Engineer: The target is a bacterial GIY-YIG domain-containing protein: MVSRASEASRGPPHIVYYVYILQCSDTSFYVGSTTNLEDRVLAHNAGRGSAYTSKRRPVRLMYMEHFETEAEAVKRERQLKRWSAEKKRSLISGDIQTLKRLSKRYRD

The starting nanobody, numbered sequentially along its chain, is: QVQLQESGGGLVMTGGSLRLSCAVSGRTSSLAIVAWFRQAPGKEREFVSGMYLEFGITYSADSVKDRFTISRDKTKNTVYLQMNSLKPEDTAVYYCAAELKGGGLSLTYLGAYDYWGQGTQVTVSS

Backbone model:
């Protein structure tokens, strides 16, 4: 059986699901998901993204993640939406140690 | 492999302007973000301005957002930082940096950046 390099280079199109964090003009954060990140960010800044962000423009794309499936993206989006602003800042800044501490409940 | 080469630094009077250039060469299609950072004497390196290459979306730090603009000439694989209304506190070594495509991308975290230039000195005098 022979693999083809040309087929590998052109591979079937994949849908990419993005989960993203915007920083709003009041420094608060907005979490969303989309399959077209550029259009979504433009929509937010045009006041067509959400009621929350329309009142807090301009917004800035601070962080994003890719997913192969919608289910993974939806799960991550829900998780990030529950996070405090400080946990979101820790993720954006790469502060993994602070993020781990903020995610734990203290026991005993 | 990616190489970044900064140019355009120098001495400028308060209120003046400079344009920095970052020539990007090598496997440029592997990059997701190009950004400028700066480091003043005795301070930590800090984010100045960055661009998501695929989308052309750009951001600048609040301290410079009304004065500095990042832009790109795609045909020359060069990213620019236009610096206007320069102040003495802008004195620093300015670095161009690039972040590879991949999992999570973070605009302002210097630890997320895979490639760095050598830096170019900007000195703003009174």
């Amino acid at each position: 059986m022979v693999s083809r390099a040309s087929e590998a280079s052109r591979g079937p199109p994949h849908i990419v699901y993005y989960v993203y964090i915007l920083q709003c003009s009041d420094t608060s954060f907005y979490v969303g998901s989309t399959t077209n990140l550029e259009d979504r960010v433009l929509a937010h800044n045009a006041g067509r993204g959400s009621a929350y962000t329309s009142k807090r423009r301009p917004v800035r794309l601070m962080y994003m993640e890719h997913f192969e499936t919608e289910a993974e993206a939806v799960k991550r989006e829900r998780q990030l939406k529950r996070w405090s602003a400080e946990k979101k800042r820790s993720l954006i800044s790469g502060d993994i140690q602070t993020l781990k501490r903020l995610s734990k409940r203290y026991r005993d | 492999q990616v190489q970044l080469q900064e140019s355009g630094g120098g001495l400028v009077m308060t209120g003046g302007s400079l344009r920095l250039s970052c020539a990007v060469s090598g496997r440029t299609s592997s990059l997701a973000i190009v950004a400028w950072f700066r480091q003043a004497p005795g301070k930590e390196r800090e984010f100045v301005s960055g661009m998501y290459l695929e989308f052309g979306i750009t951001y600048s730090a609040d301290s410079v957002k009304d004065r500095f603009t990042i832009s790109r000439d795609k045909t020359k694989n060069t990213v620019y930082l236009q610096m206007n209304s320069l102040k003495p506190e802008d004195t620093a070594v300015y670095y161009c940096a690039a972040e590879l495509k991949g999992g999570g991308l973070s605009l302002t975290y210097l630890g997320a950046y895979d490639y760095w230039g050598q830096g170019t000195q900007v000195t703003v005098s009174s």

Analyst: Every structure and outcome here is computed, with no measurements behind it.

Engineer: Explain what S106W does to the nanobody's binding.

Analyst: It greatly enhances predicted binding. In CDR3, serine packs against target Y63 and hydrogen-bonds to the I92 backbone. Tryptophan keeps Y63, spreads onto L91 and I92, and bonds to the L91 backbone instead. Its broad ring probably suits this hydrophobic patch. This variant becomes the template, the design that further changes build on.

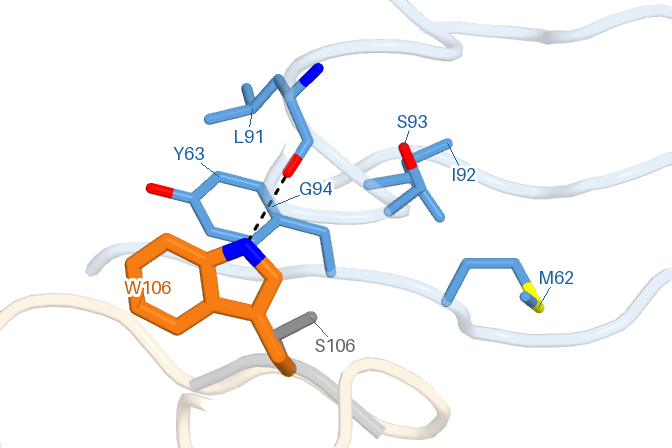
S106W near target Y63, L91 and I92, with the old side chain gray, the new one orange and target residues blue. In every panel, a dashed line is a polar contact in that particular model; some don't hold up in repeat predictions, and the text doesn't count them.

Engineer: I'm tempted to drop G104F from the panel. Would that mean missing a better binder?

Analyst: No, drop it; predicted binding declines sharply. This CDR3 glycine only grazes target Y63, M64 and E65, and with phenylalanine no reliable pose emerges. The ring may lack room, or the loop may need glycine's flexibility.

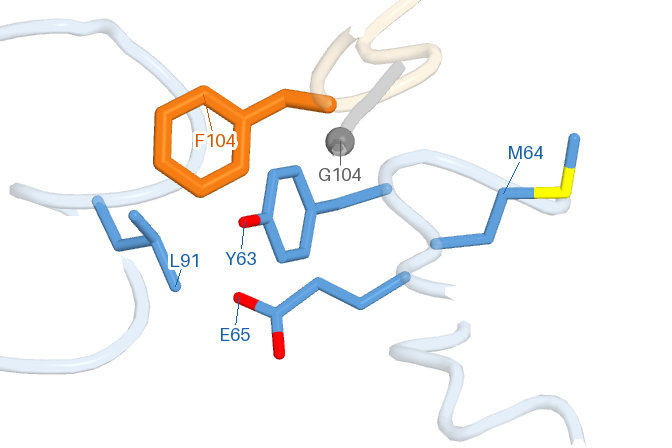
G104F laid onto the template's pose, near target Y63, M64 and E65.

Engineer: What's the effect of L105V+W106S on binding?

Analyst: Neutral, as predicted, so the template stays. CDR3's V105 keeps leucine's packing and backbone hydrogen bond with target M64. Serine gives up the packing on L91 and I92, and binder G103 loses its bond to target H66, while binder E54 gains one to target Y18. That gain or the valine might compensate, but the contacts don't settle why losing tryptophan costs so little.

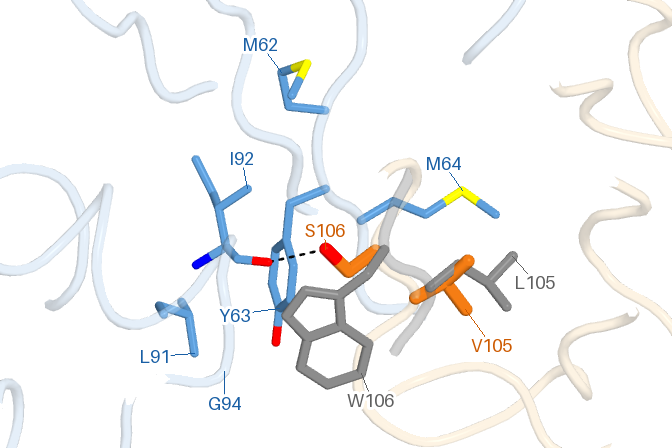
L105V+W106S beside target Y63, M64, L91 and I92.

Engineer: Does Y59Q+W106M retain less affinity than the template?

Analyst: Yes, far less is predicted, and no dependable pose remains. The template's Y59, in CDR2, rests on target R60 and L61 and hydrogen-bonds to the L61 backbone, while W106 covers the Y63 patch. Both rings give way to flexible chains, and I can't divide the blame.

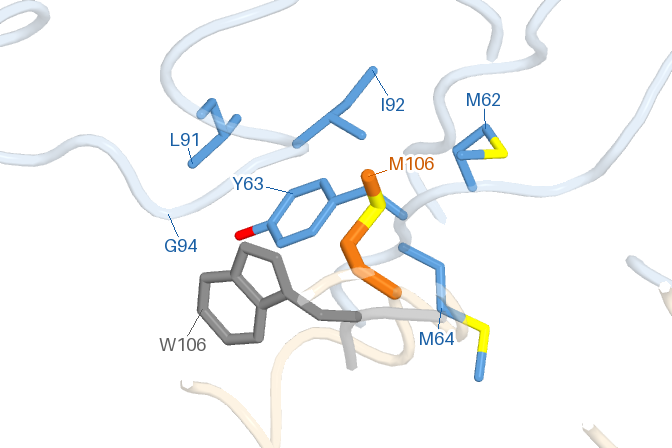
W106M laid onto the template's pose, near target Y63, L91 and I92.

Engineer: Tell me whether Y52L+G103H+L105Y affects binding.

Analyst: It seems to: modelled binding weakens greatly. In CDR2, Y52 bonds to the target's L61 backbone and packs on L61 and M64, which leucine only skims. Binder Y59 also loses its hold on R60 and L61. In CDR3, H103 adds packing on target E65 and F67, and Y105 on H66, but those gains apparently can't offset the losses.

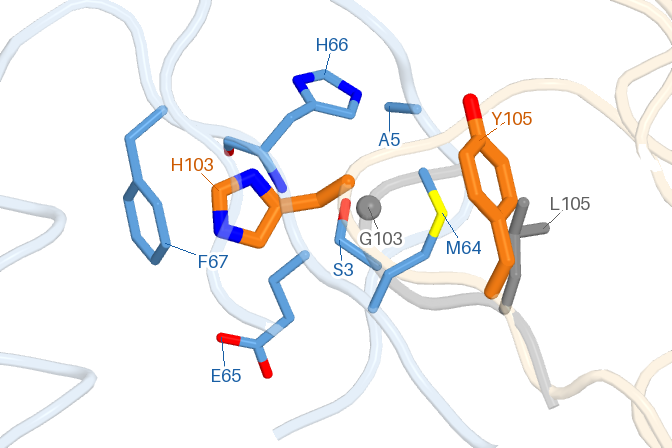
G103H+L105Y alongside target M64, E65, H66 and F67.

Engineer: Explain what G102P+L105V+T108Y does to binding.

Analyst: It severely impairs predicted binding, and the pose shifts. Binder G102 and G103 both lose their backbone hydrogen bonds to target H66. V105 still holds target M64, and Y108 packs on M62 as threonine does, though binder L107 stops packing there. Proline, rigid and lacking an amide hydrogen, is a plausible culprit in this CDR3 trio, but it isn't isolated.

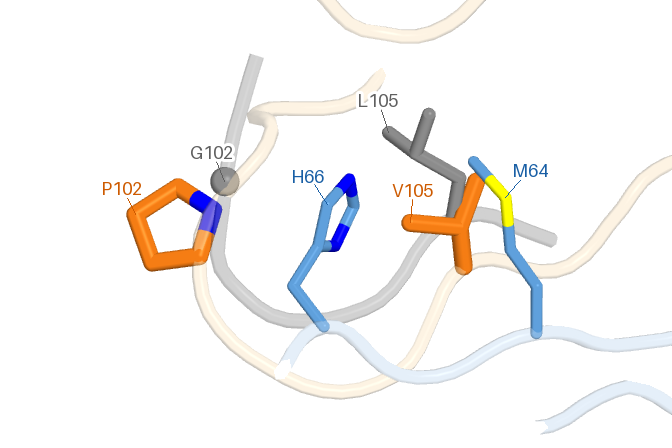
G102P+L105V near target M64 and H66.

Engineer: Would dropping F55E+Y59H+Y109R mean missing a better binder?

Analyst: No; predicted binding falls steeply, with no trustworthy pose. In the template, CDR2's F55 lies against target L37, E38 and M64, Y59 against R60 and L61, and CDR3's Y109 against S93 and G94. Glutamate beside hydrophobic residues and the acidic E38 looks unfavorable, though any of these changes could contribute.

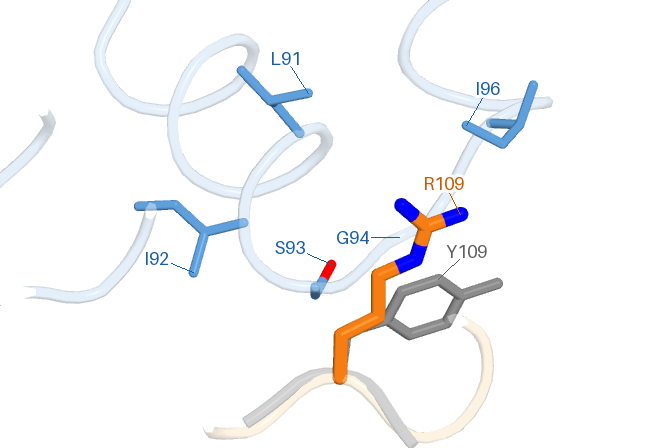
Y109R laid onto the template's pose, near target S93 and G94.

Engineer: What's the effect of W106F+Y109D?

Analyst: Negative, strongly so in the prediction, and the placement becomes uncertain. Phenylalanine can't supply tryptophan's side-chain hydrogen bond to target L91, and aspartate puts a charge where a ring covers target S93 and G94. Either could matter.

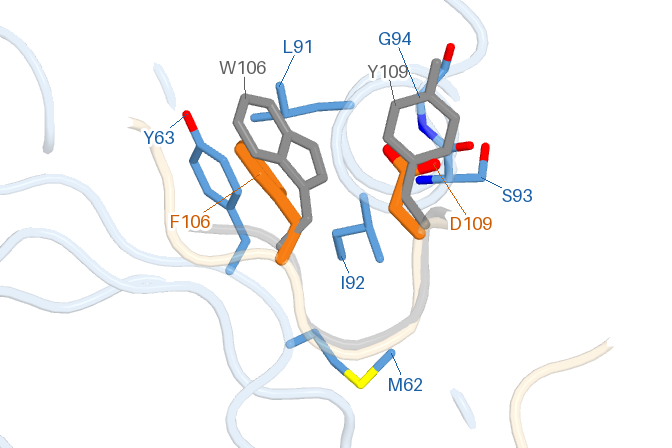
W106F+Y109D laid onto the template's pose, near target Y63, L91, S93 and G94.

Engineer: Does Y52F+G103S+L105V retain less affinity than the template?

Analyst: No, it is predicted to hold more, and it becomes the template. F52 loses tyrosine's hydrogen bond but keeps the packing on target L61 and M64, suggesting the hydroxyl is dispensable. S103 and V105 preserve the backbone bonds to target H66 and M64, and CDR2's I57 gains contact with target V41. Valine favors an extended backbone, which may suit pairing with the target's strand, but no single change can claim the credit.

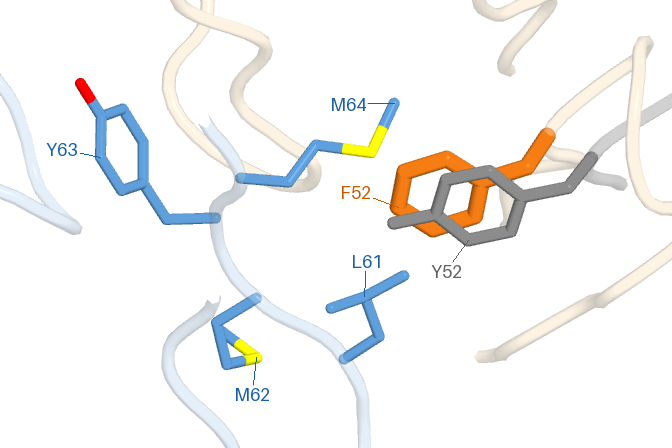
Y52F beside target L61 and M64.

Engineer: Tell me whether G102S affects binding.

Analyst: It doesn't appear to in the prediction. Serine keeps glycine's backbone hydrogen bond to target H66, and its side chain adds no steady contact. The template keeps glycine.

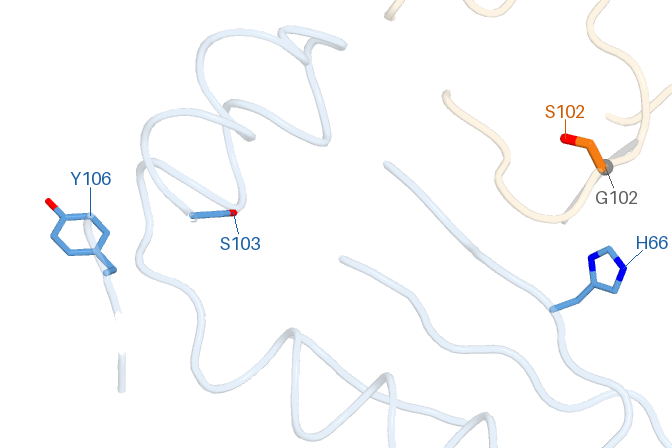
G102S near the target's H66, S103 and Y106.

Engineer: Explain what F55L+S103T+Y109T does to binding.

Analyst: It heavily impairs predicted binding. L55 still meets target L37 and M64 but loses phenylalanine's contacts with Y18 and E38. T109 keeps target S93 and gains a bond to the I92 backbone, yet leaves G94. T103 preserves the H66 bond, so I suspect the lost aromatic surface.

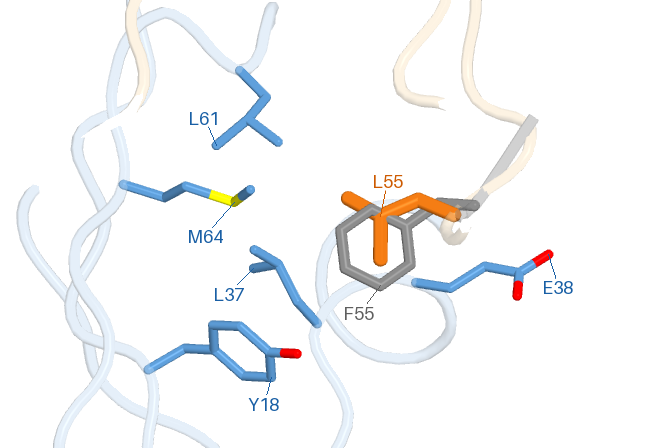
F55L near target Y18, L37, E38 and M64.

Engineer: If I drop S103G+W106S, do I miss a better binder?

Analyst: No, modelled binding declines a great deal. G103 loses the backbone bond to target H66. S106 bonds to the target's I92 backbone but gives up the packing on Y63, L91 and I92. Binder E54 again bonds to target Y18, so that bond doesn't guarantee compensation. The earlier neutral variant also lacks W106 and this H66 bond, so those losses don't fully explain the drop.

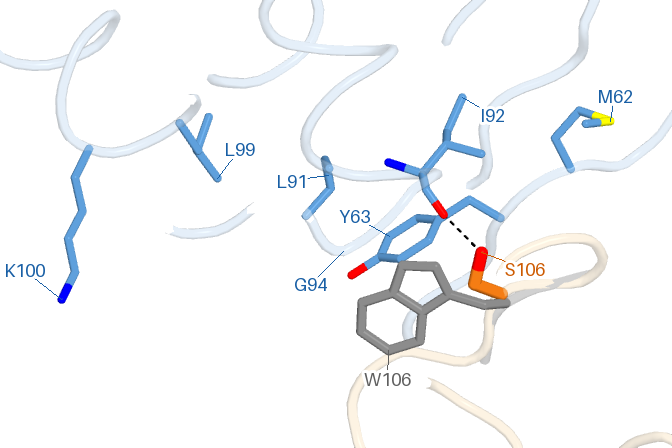
W106S near target Y63, L91 and I92.

Engineer: What's the effect of L100D?

Analyst: Neutral, according to the prediction. Neither leucine nor aspartate at this CDR3 position touches the target consistently, which probably explains why such different chemistry is tolerated. Leucine stays.

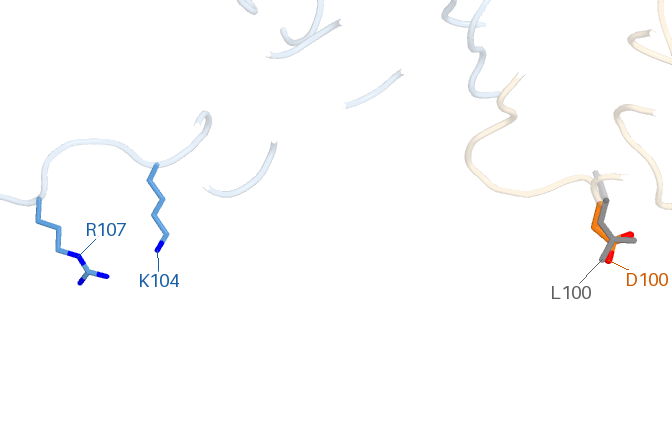
L100D with target K104 and R107.

Engineer: Does Y109R alone retain less affinity than the template?

Analyst: Yes, it is expected to retain less. Arginine packs on target S93 and G94 just as tyrosine does, so the contacts don't explain the decline. A flat ring may cover this spot better than a flexible, charged chain.

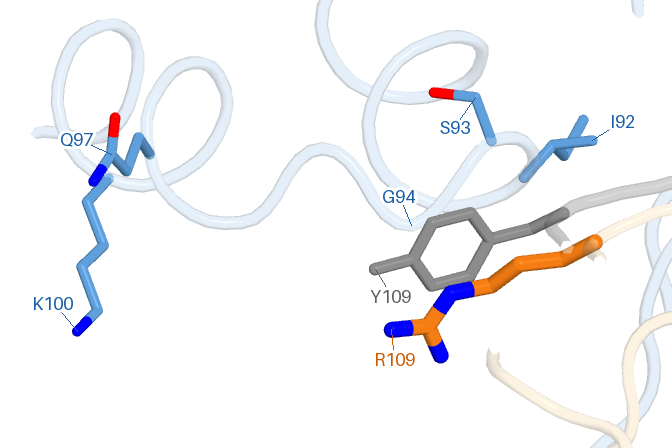
Y109R beside target S93 and G94.

Engineer: Tell me whether Y59D+E99Q affects binding.

Analyst: It seems to: predicted binding improves, making this the template. D59 gives up tyrosine's contacts with target L61 but keeps packing on R60 and forms a salt bridge with it. Binder I57 gains target L37 and L61, while binder F55 loses E38 and binder L107 loses R60. CDR3's position 99 makes no lasting contact either way. The salt bridge is the likeliest cause, though E99Q may help indirectly.

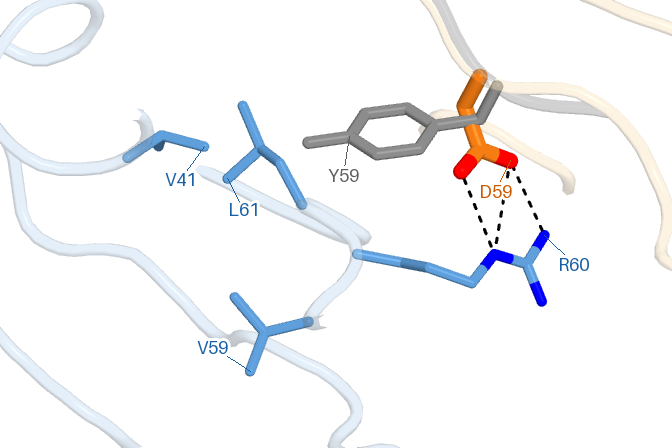
Y59D beside target R60 and L61.

Engineer: Explain what L107M does to binding.

Analyst: It leaves predicted binding about unchanged. Like leucine, methionine in this CDR3 position packs on target M62 and pairs with its backbone, so a similarly sized hydrophobic side chain seems to serve equally well. The template keeps leucine.

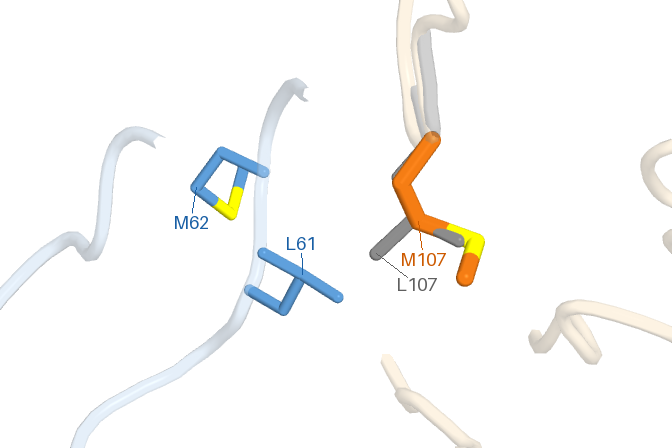
L107M beside target L61 and M62.

Engineer: I'm tempted to drop Y109S. Would that mean missing a better binder?

Analyst: No, drop it; predicted binding declines. Serine keeps contact with target S93 and adds a hydrogen bond to its backbone, but no longer reaches G94. As with arginine, the replacement seems a poor substitute for tyrosine's flat face.

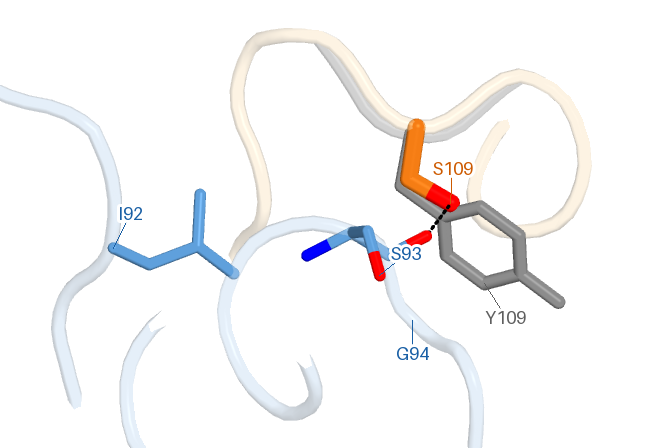
Y109S near target S93 and G94.

Engineer: Which design comes out best overall?

Analyst: The one carrying Y52F+Y59D+E99Q+G103S+L105V+S106W. It has a confidently modelled interface and is predicted to bind far better than the start.

Its sequence is: QVQLQESGGGLVMTGGSLRLSCAVSGRTSSLAIVAWFRQAPGKEREFVSGMFLEFGITDSADSVKDRFTISRDKTKNTVYLQMNSLKPEDTAVYYCAAQLKGSGVWLTYLGAYDYWGQGTQVTVSS

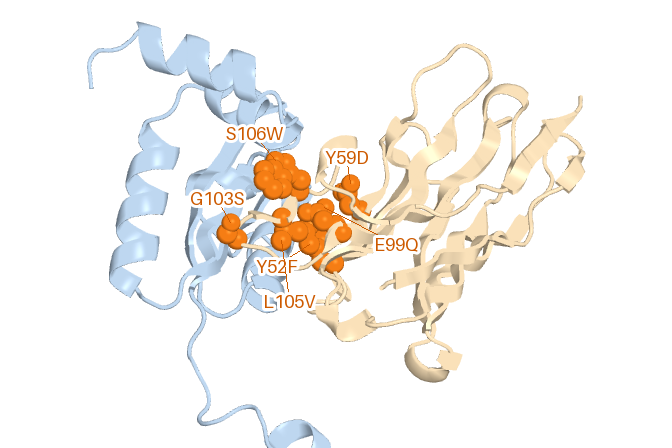
The final complex, with the target pale blue, the binder pale orange and side chains that differ from the start as orange spheres.

Engineer: What does this target want from a binder?

Analyst: The predictions favor a CDR3 that pairs with the target's strand, through backbone bonds from binder positions 102 and 103 to H66, 105 to M64, and 107 to M62. That means glycine or serine at 102, serine at 103, glycine at 104, valine or leucine at 105, and leucine or methionine at 107. They also favor W106 over target Y63, L91 and I92, although serine is tolerated in one combination, and Y109 over target S93 and G94.

In CDR2, they favor rings at 52 and 55, with I57, against the surface around target L37, L61 and M64, and aspartate at 59 facing target R60, seen only together with E99Q.

They argue against phenylalanine at 104 and against arginine or serine at 109. Proline at 102 and non-aromatic residues at 52 or 55 also look risky, though that evidence comes only from combined changes.